# A nanobody against a putative restriction endonuclease domain-containing protein

The target is a bacterial putative restriction endonuclease domain-containing protein.

Target sequence: MILPGGFKLPNGAERSPDASWIHKDRWNSLTPAEKEKFAPLCPDFVAELMSPSDSLEKTRLKMQEYMENGARLGWLINRRQKQVEIYRPDQEVEILQNPQFLSGETILPDFTLDLTDIW

Starting nanobody, numbered sequentially along the chain: QVQLVESGGGLVQAGGSLRLSCAASGYTIDDRAMGWFRQAPGKEREGVAAMLSLKDLILYADSVKGRFTISRDKGKNTVYLQMDSLKPEDTATYYCAANLHRGILGYFDQWGQGTQVTVSS

Predicted structure:
């Protein structure tokens, strides 16, 4: 049995990012039933860690969808190319080659992702 | 009932090390977000380290990066925080926390009672 753990975005899509962050006030506004199925909101932060079988172009489309539906920061982590794409609403995608750390910026303040063990 | 029990705190001199343990009961930690938080007297609780899932996504607060290491032992259903190069500013009550809703950082709904860490200069 697969436990629910995803989100129903404003555009109606159901997505389960590899990691997400939601401000507690938004999460606490949901009923217990909503929390146990696809929660009807888009997270403030999302991360997608590509597996070897994932399509880069399909994953990029998913990241754009998150941004269009309310996410404020997104990370697409591509282990094969040792590349990270950083998504922000209404901005061009920033591409980093072989970064050692990623800042959480204002969305995950004072947090840093350590990529040393991911590569 | 879900319970988290921290242990391993104590008094240590600056530059020293401690290893905190968080034993979980009532659920399996394998696929859950787990984290360590701390609160010093008169300050707000702050995140220290978080382990998001089996996909090796581990976050550290900037103030502890390179000094602290979060890990887990699935066989013992336990999460650890190895704390090296301790500083007086690391003095705090350390809490283990779990998020029953997979992969959601910033919201933890299960908390331990805490273990005190005191670092003397």
């Amino acid at each position: 049995m697969i436990l629910p753990g995803g989100f129903k975005l404003p555009n109606g899509a159901e997505r389960s990012p590899d990691a997400s962050w939601i401000h507690k006030d938004r999460w606490n506004s949901l009923t217990p039933a909503e929390k146990e199925k696809f929660a009807p909101l888009c997270p403030d932060f999302v991360a997608e860690l590509m597996s070897p079988s994932d399509s880069l172009e399909k994953t990029r489309l998913k990241m754009q969808e998150y941004m269009e539906n309310g996410a404020r920061l997104g990370w697409l982590i591509n282990r094969r190319q040792k590349q990270v794409e950083i998504y922000r609403p209404d901005q061009e995608v920033e591409i980093l080659q072989n970064p050692q750390f990623l800042s959480g910026e204002t969305i995950l303040p004072d947090f840093t992702l350590d990529l040393t063990d991911i590569w | 009932q879900v319970q988290l029990v921290e242990s391993g705190g104590g008094l240590v001199q600056a530059g020293g090390s401690l290893r905190l343990s968080c034993a979980a009961s009532g659920y399996t930690i394998d696929d859950r977000a787990m984290g360590w938080f701390r609160q010093a007297p008169g300050k707000e609780r702050e995140g220290v380290a978080a382990m998001l899932s089996l996909k090796d996504l581990i976050l550290y607060a900037d103030s502890v990066k390179g000094r602290f290491t979060i890990s887990r032992d699935k066989g013992k259903n336990t999460v650890y925080l190895q704390m090296d190069s301790l500083k007086p500013e690391d003095t705090a009550t350390y809490y283990c926390a779990a998020n029953l809703h997979r992969g959601i950082l910033g919201y933890f709904d299960q908390w331990g009672q805490g273990t005190q860490v005191t670092v003397s200069s």

All structures and binding outcomes here are computer predictions, not measurements.

## The CDR3 and CDR2 loops

The first step combines p.Asn99Asp, p.Arg102Glu and p.Leu105Gly in the binder's CDR3, and the predicted outcome is a loss of affinity. In the starting design, Leu105 packs against target Trp21 and shares a backbone hydrogen bond with target Ser20. Arg102 only grazes target Gly5, and Asn99 has no lasting contact. The variant cannot be placed reliably on the target. Losing the leucine side chain may matter, but so may the added negative charge. The starting design remains the parent, the best design so far, on which the next step builds.

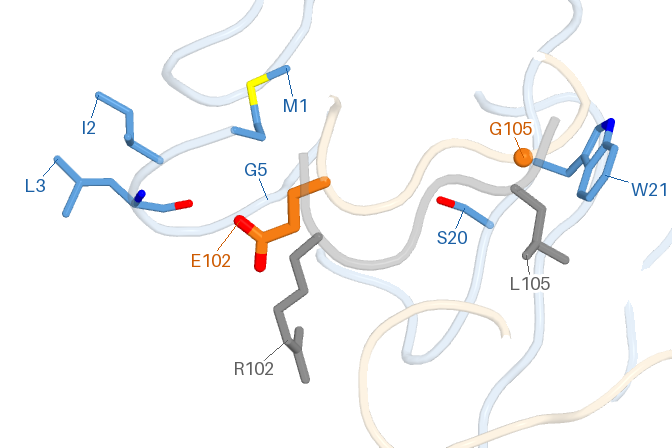
Binder p.Arg102Glu and p.Leu105Gly near target Gly5, Ser20 and Trp21, with old side chains gray, new ones orange and target residues blue. Here and below, any dashes link polar atoms that lie close in one sampled model; the text counts only contacts that most of the models share.

With p.His101Phe, the binder is expected to bind about as tightly as the parent, which is kept. His101, in CDR3, has no steady partner on the target. The variant's position is uncertain, so nothing shows whether the new ring finds one.

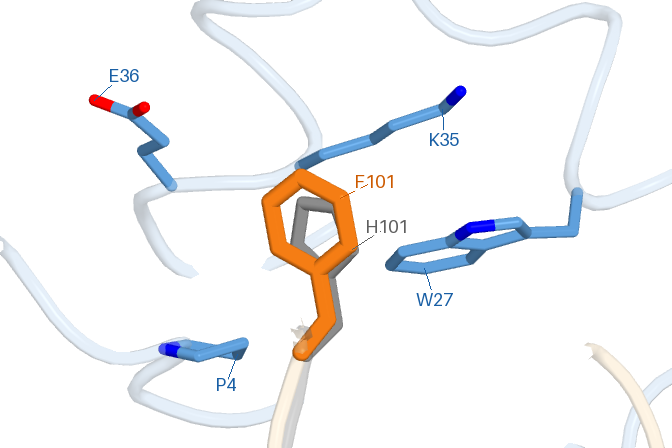
Binder p.His101Phe near target Trp27, Lys35 and Glu36.

Following p.Lys55Asp in CDR2, the modelled complex is less stable. Lys55 lies at the edge of contact with target Asp18, Leu49 and Arg79. The variant has no dependable binding geometry, but one plausible cause is that a carboxylate near Asp18 is repelled where an amine is not.

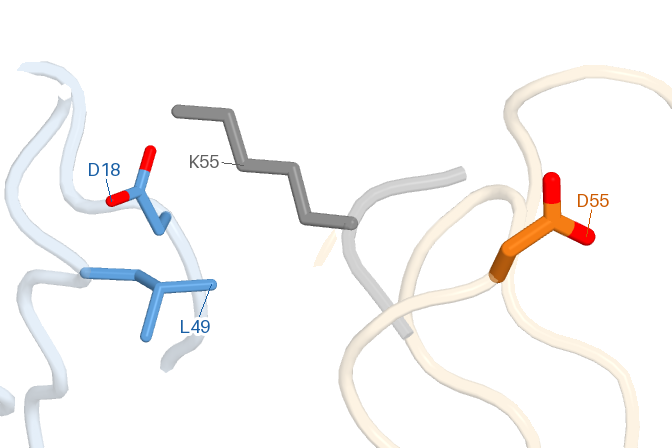
Binder p.Lys55Asp, overlaid on the parent's pose, near target Asp18 and Leu49.

If the binder undergoes p.Asp56Phe, p.Ile58Met and p.Ile104Tyr, the complex is predicted to form less readily. In the parent's CDR2, Asp56 makes a salt bridge with target Arg79, and Ile58 brushes target Leu113 and Asp114. In CDR3, Ile104 rests on a hydrophobic patch of target Phe7, Ile22 and Trp27. Phenylalanine cannot keep the salt bridge and tyrosine may crowd the patch, but no trustworthy pose emerges to test either idea.

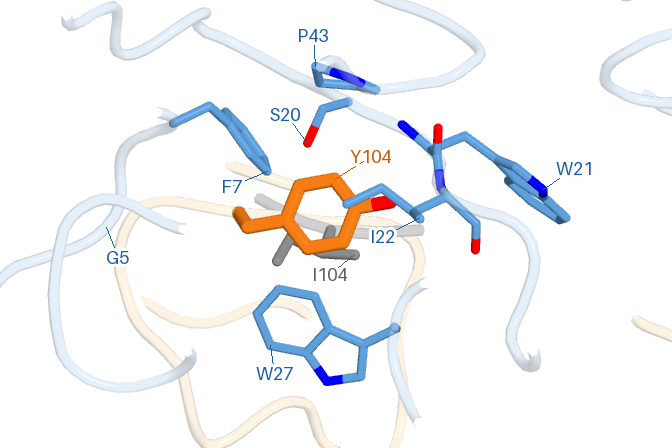
Binder p.Ile104Tyr, overlaid on the parent's pose, near target Phe7, Ile22 and Trp27.

As for p.Ile58Leu with p.His101Asp, the variant is predicted to bind more loosely. Neither original residue has a firm contact to lose, and the variant is not placed with confidence, so the contacts leave this result unexplained.

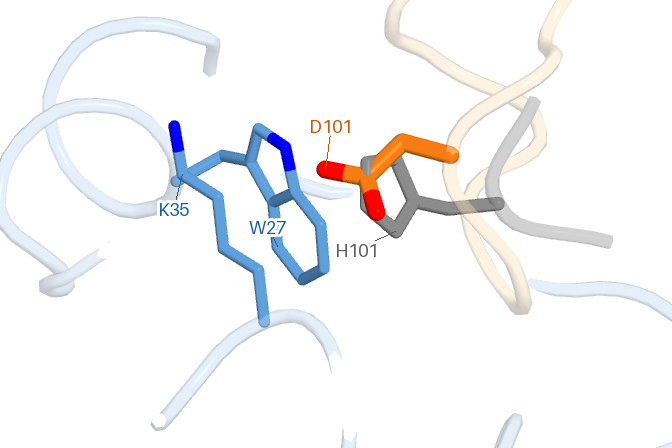
Binder p.His101Asp, overlaid on the parent's pose, near target Trp27 and Lys35.

## Around the target's amino terminus and Ser20

If the binder takes on p.Leu100Arg and p.Ile104Leu, its predicted engagement with the target is enhanced, and this variant becomes the parent. Leu100 has no steady contact, whereas Arg100 packs on target Leu3, shares a backbone hydrogen bond with it and forms a salt bridge with target Glu36. Leu104 keeps the packing on Ile22 and Trp27, though not on Phe7.

Binder Asp31 and Arg32 in CDR1 also settle against target Ile2, and binder His101 against Leu3. A firmer hold on the target's amino terminus may explain the gain, although the two replacements are not tested apart.

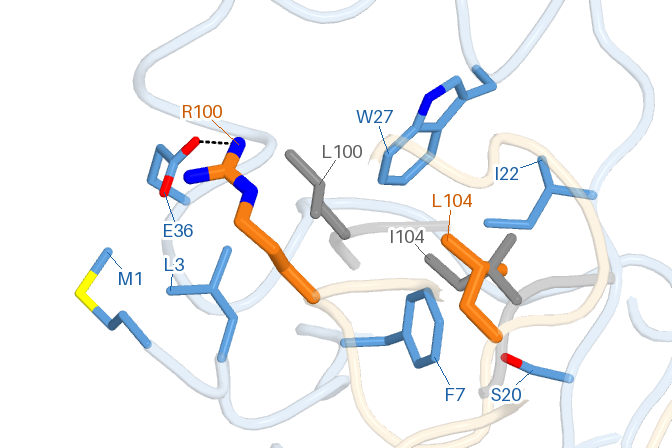
Binder p.Ile104Leu and p.Leu100Arg near target Leu3, Ile22, Trp27 and Glu36.

For p.Asp31Tyr, p.Arg32Gly and p.Asp56Val together, the prediction is little change in affinity, and the parent stays. Tyr31 packs on target Ile2 as the aspartate does, while Gly32 gives up that contact and binder Leu105 leaves target Phe45. Asp56 is only marginally in touch with target Arg79 and Ile118 in this parent, and Val56 just reaches Ile118. These positions seem tolerant, unless their effects cancel.

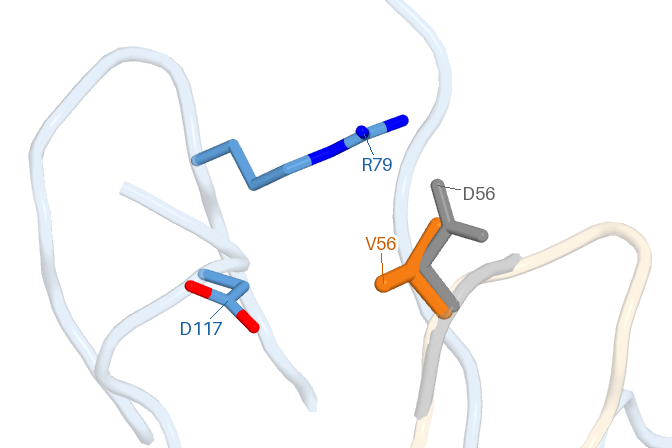
Binder p.Asp56Val near target Arg79 and Asp117.

With p.Gly103Asp, the binder is expected to bind much less tightly. Gly103 shares a backbone hydrogen bond with Ser20, on a target strand that also carries Asp18. The variant has no reliable pose. A likely reason is that a negative charge so near Asp18 disfavors the close approach that backbone pairing requires.

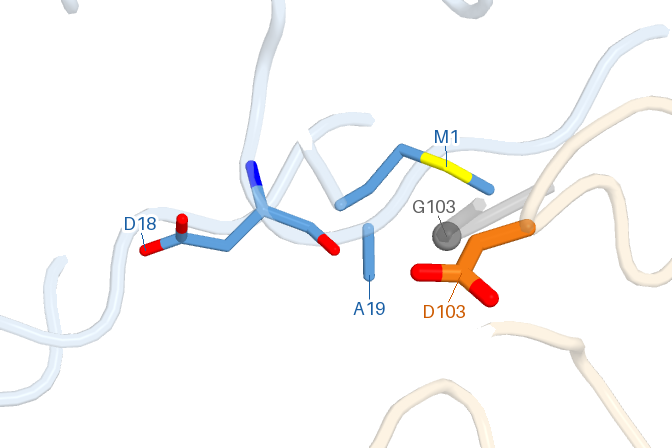
Binder p.Gly103Asp near target Met1, Asp18 and Ala19.

Following p.Arg32Tyr, p.Arg100Ser and p.Leu104His, the modelled complex is less stable. His104 still packs on target Ile22 and Trp27, but Tyr32 loses Ile2, and the short Ser100 keeps none of the arginine's contacts with Leu3 and Glu36. Binder Arg102 also loses its backbone bond to Leu3, and binder Asp62 and Tyr107 each lose a contact. The pattern suggests a released amino terminus, without singling out one replacement.

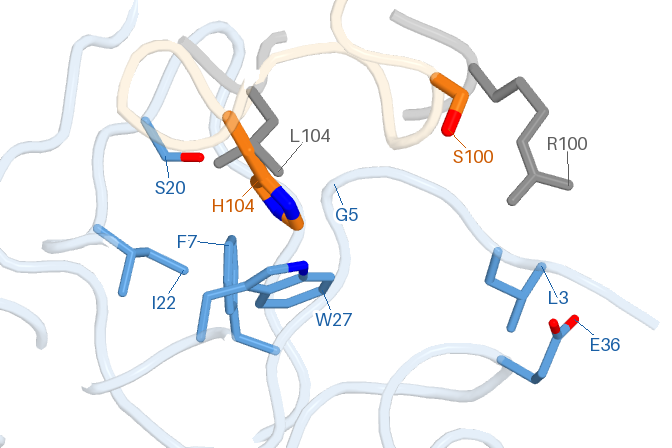
Binder p.Leu104His and p.Arg100Ser near target Leu3, Ile22, Trp27 and Glu36.

If the binder undergoes p.Leu105Tyr, the complex is expected to form less readily. Leu105 pairs its backbone with target Ser20 and packs on Trp21 and Phe45, while Tyr105 merely skims Trp21 and Ile22. The binder shifts, and its Arg32, Arg100 and His101 lose contacts with target Ile2 and Leu3. The larger, rigid ring probably cannot fit while the backbone stays paired.

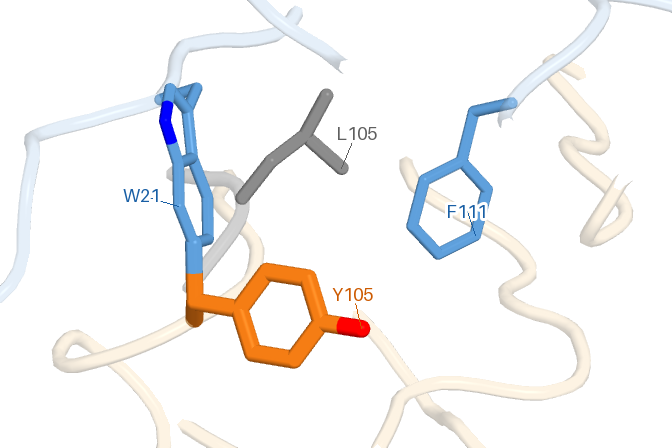
Binder p.Leu105Tyr near target Trp21 and Phe111, with the parent overlaid on the new pose.

As for p.Arg102Gln with p.Leu104Thr, the computed result is looser binding. Gln102 lacks the arginine's backbone bond to target Leu3 and only grazes Gly5. Thr104 trades packing on Ile22 and Trp27 for a hydrogen bond to Ser20. Binder Asp31 and Arg32 leave target Ile2, and binder Asp62 leaves Phe111. One new polar contact apparently does not repay these losses.

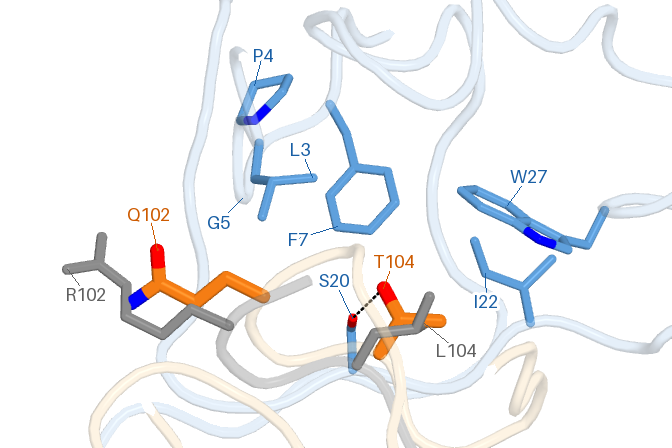
Binder p.Leu104Thr and p.Arg102Gln near target Leu3, Ser20, Ile22 and Trp27.

## CDR2 and the target's carboxy-terminal region

If the binder takes on p.Leu59Lys, its engagement is predicted to be severely impaired. Leu59 packs against target Trp75 and Leu113, and with lysine no credible placement is found. Burying a charged amine among nonpolar side chains means shedding its water with little in return, which probably accounts for the large loss.

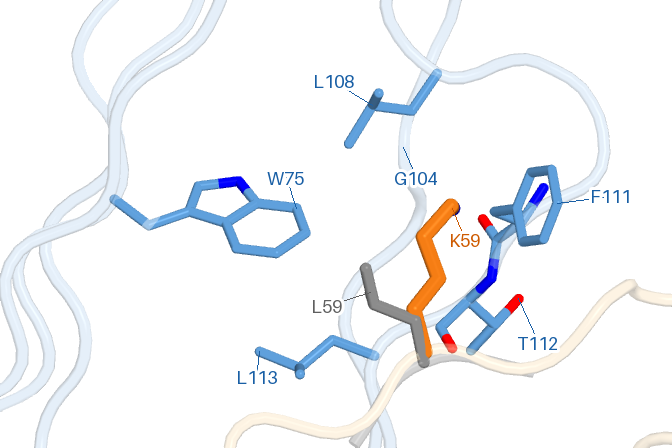
Binder p.Leu59Lys, overlaid on the parent's pose, near target Trp75, Phe111 and Leu113.

For p.Asp56Asn, the predicted affinity is essentially unchanged, so the parent is retained. The aspartate's faint contacts with target Arg79 and Ile118 give way to a faint contact with Ile118 alone. Because asparagine keeps the shape and removes the charge, that charge appears to contribute little here.

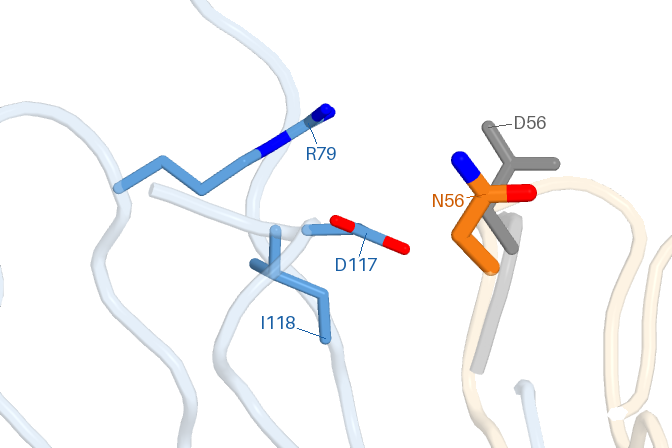
Binder p.Asp56Asn near target Arg79, Asp117 and Ile118.

## Around target Trp27 and Ile2

With p.His101Trp and p.Leu105Thr, the binder is expected to bind less tightly. In this parent, His101 packs on target Leu3 and Trp27 and hydrogen-bonds to the backbone of Lys35. Trp101 lies against Trp27, Lys35 and Glu36, without the Leu3 contact or the hydrogen bond. Thr105 stays paired with Ser20 but exchanges Trp21 and Phe45 for Trp27.

Binder Leu57 gains target Ile118, yet binder Asp31, Asp62 and Arg100 lose contacts with Ile2, Phe111 and Leu3, respectively. Either replacement could be disturbing the fit.

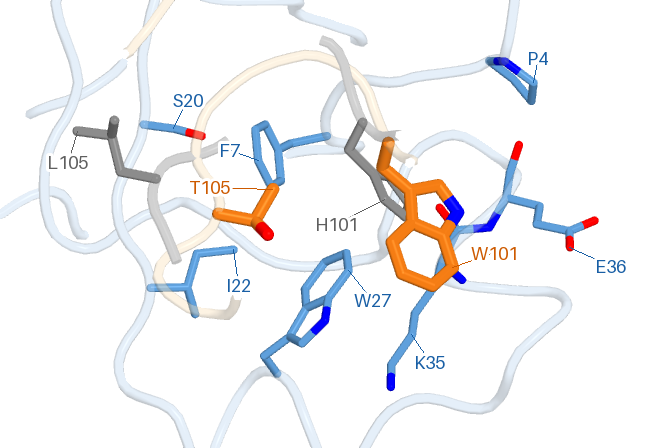
Binder p.His101Trp and p.Leu105Thr near target Ile22, Trp27, Lys35 and Glu36.

Following p.His101Phe, now made on the current parent, the modelled complex is about equally stable, and histidine stays. Phe101 packs on target Leu3, Trp27 and Lys35 but cannot make the histidine's side-chain hydrogen bond. A ring of modest size seems to suffice.

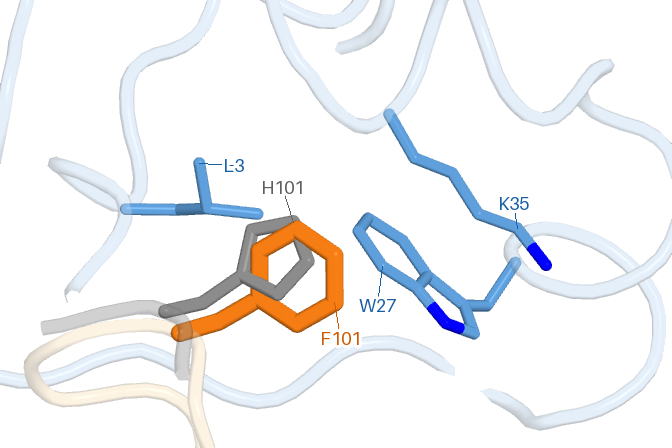
Binder p.His101Phe near target Leu3, Trp27 and Lys35.

If the binder undergoes p.Asp31Lys, the complex is predicted to form about as readily, and the replacement is not carried forward. Both side chains pack on target Ile2. Tolerance of a charge reversal suggests that this CDR1 contact hardly depends on charge.

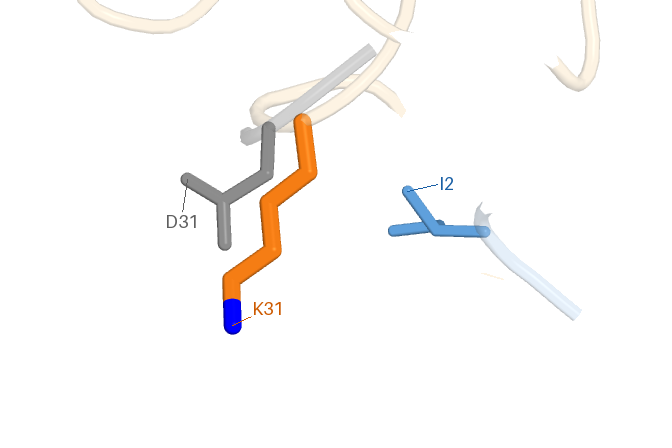
Binder p.Asp31Lys beside target Ile2.

## CDR3 along target Asp18 to Trp27

As for p.Tyr107Asn, the variant is predicted to bind much more tightly and becomes the parent. Tyr107 packs on target Ile22, Lys24 and Trp27 and hydrogen-bonds to the backbones of Ile22 and Lys24. Asn107 keeps only the bond to Ile22 and the packing on Trp27.

Meanwhile, binder Leu104 gains target Ser20, and binder Leu105 gains Ala19 while leaving Phe45. The smaller amide may let the loop lie better along the target strand, a benefit that outweighs its own reduced contact.

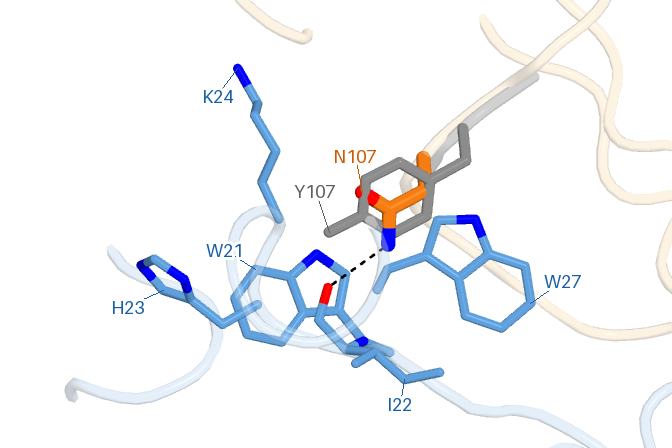
Binder p.Tyr107Asn near target Ile22, Lys24 and Trp27.

If the binder takes on p.Asp56Lys, p.Gly103Arg and p.Gly106Asn, its engagement is expected to be enhanced, and all three enter the parent. Arg103 keeps the backbone pairing with target Ser20, adds another hydrogen bond to it and packs on Asp18. Where Gly106 barely reaches Ser20 and Trp21, Asn106 packs on Trp21 and bonds to the backbone of Ile22. Lys56 gives up the Arg79 salt bridge that Asp56 makes in the preceding design, and sits loosely by target Asp117 and Ile118. Binder Asp31 loses Ile2.

The added CDR3 contacts plausibly drive the gain, though no replacement is isolated. Position 103 evidently has room for a large side chain, which points to charge as the earlier aspartate's problem.

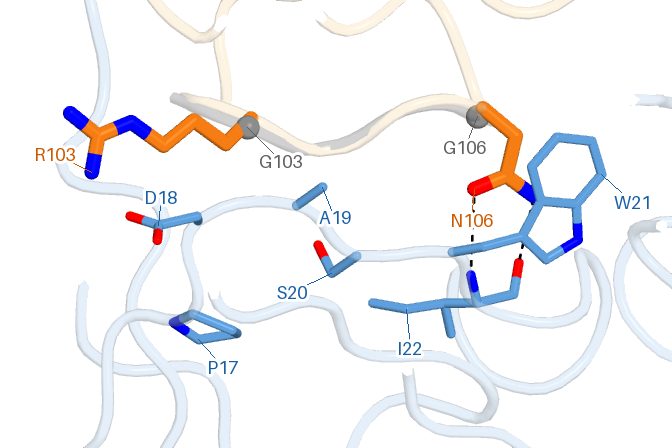
Binder p.Gly103Arg and p.Gly106Asn near target Asp18, Ser20, Trp21 and Ile22.

For p.Asn107Tyr, the predicted outcome is a large loss of affinity. The restored tyrosine packs on target Lys24 and Trp27 but lacks the hydrogen bond to Ile22, and binder Lys55 loses its packing on Asp18. Asparagine is thus favored in two backgrounds. Since tyrosine does bond to Ile22 in the earlier one, its bulk is a likelier common cause than that bond alone.

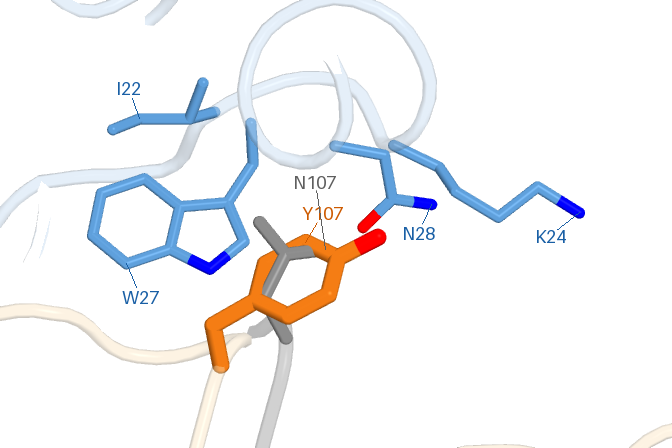
Binder p.Asn107Tyr near target Ile22, Lys24 and Trp27.

## The interface as a whole

The best design carries p.Asp56Lys, p.Leu100Arg, p.Gly103Arg, p.Ile104Leu, p.Gly106Asn and p.Tyr107Asn. It is predicted to bind far better than the starting nanobody, with a confidently modelled interface.

Final sequence: QVQLVESGGGLVQAGGSLRLSCAASGYTIDDRAMGWFRQAPGKEREGVAAMLSLKKLILYADSVKGRFTISRDKGKNTVYLQMDSLKPEDTATYYCAANRHRRLLNNFDQWGQGTQVTVSS

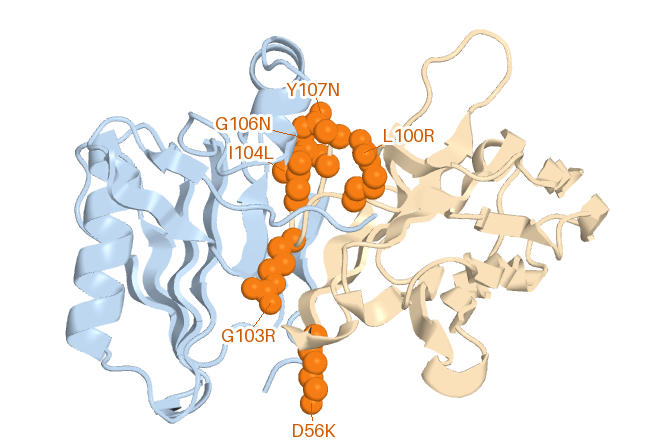
The final complex, with the target pale blue, the binder pale orange and side chains that differ from the start as orange spheres.

The predictions favor a CDR3 that hydrogen-bonds to the target's backbone at three places: Leu3 through binder Arg100 and Arg102, Ser20 through Arg103 and Leu105, and Ile22 through Asn106 and Asn107. The preferred side chains are a compact amide at 107, leucine at 104 against target Ile22 and Trp27, and leucine at 105 against Ala19. Histidine or phenylalanine serves at 101. Near target Asp18, positive residues are favored, with binder Lys55 forming a salt bridge and Arg103 packing alongside.

A second contact area pairs the backbones of binder Ile58, Tyr60 and Asp62 with target Asp114, Thr112 and Asp110. Here the predictions favor a hydrophobic residue at binder position 59, whose leucine rests on Phe111 and Leu113. Binder positions 31 and 56 appear permissive. The replacements to avoid are aspartate at 55 or 103, lysine at 59, and tyrosine at 105 or 107, along with combinations that loosen the hold on the target's amino terminus.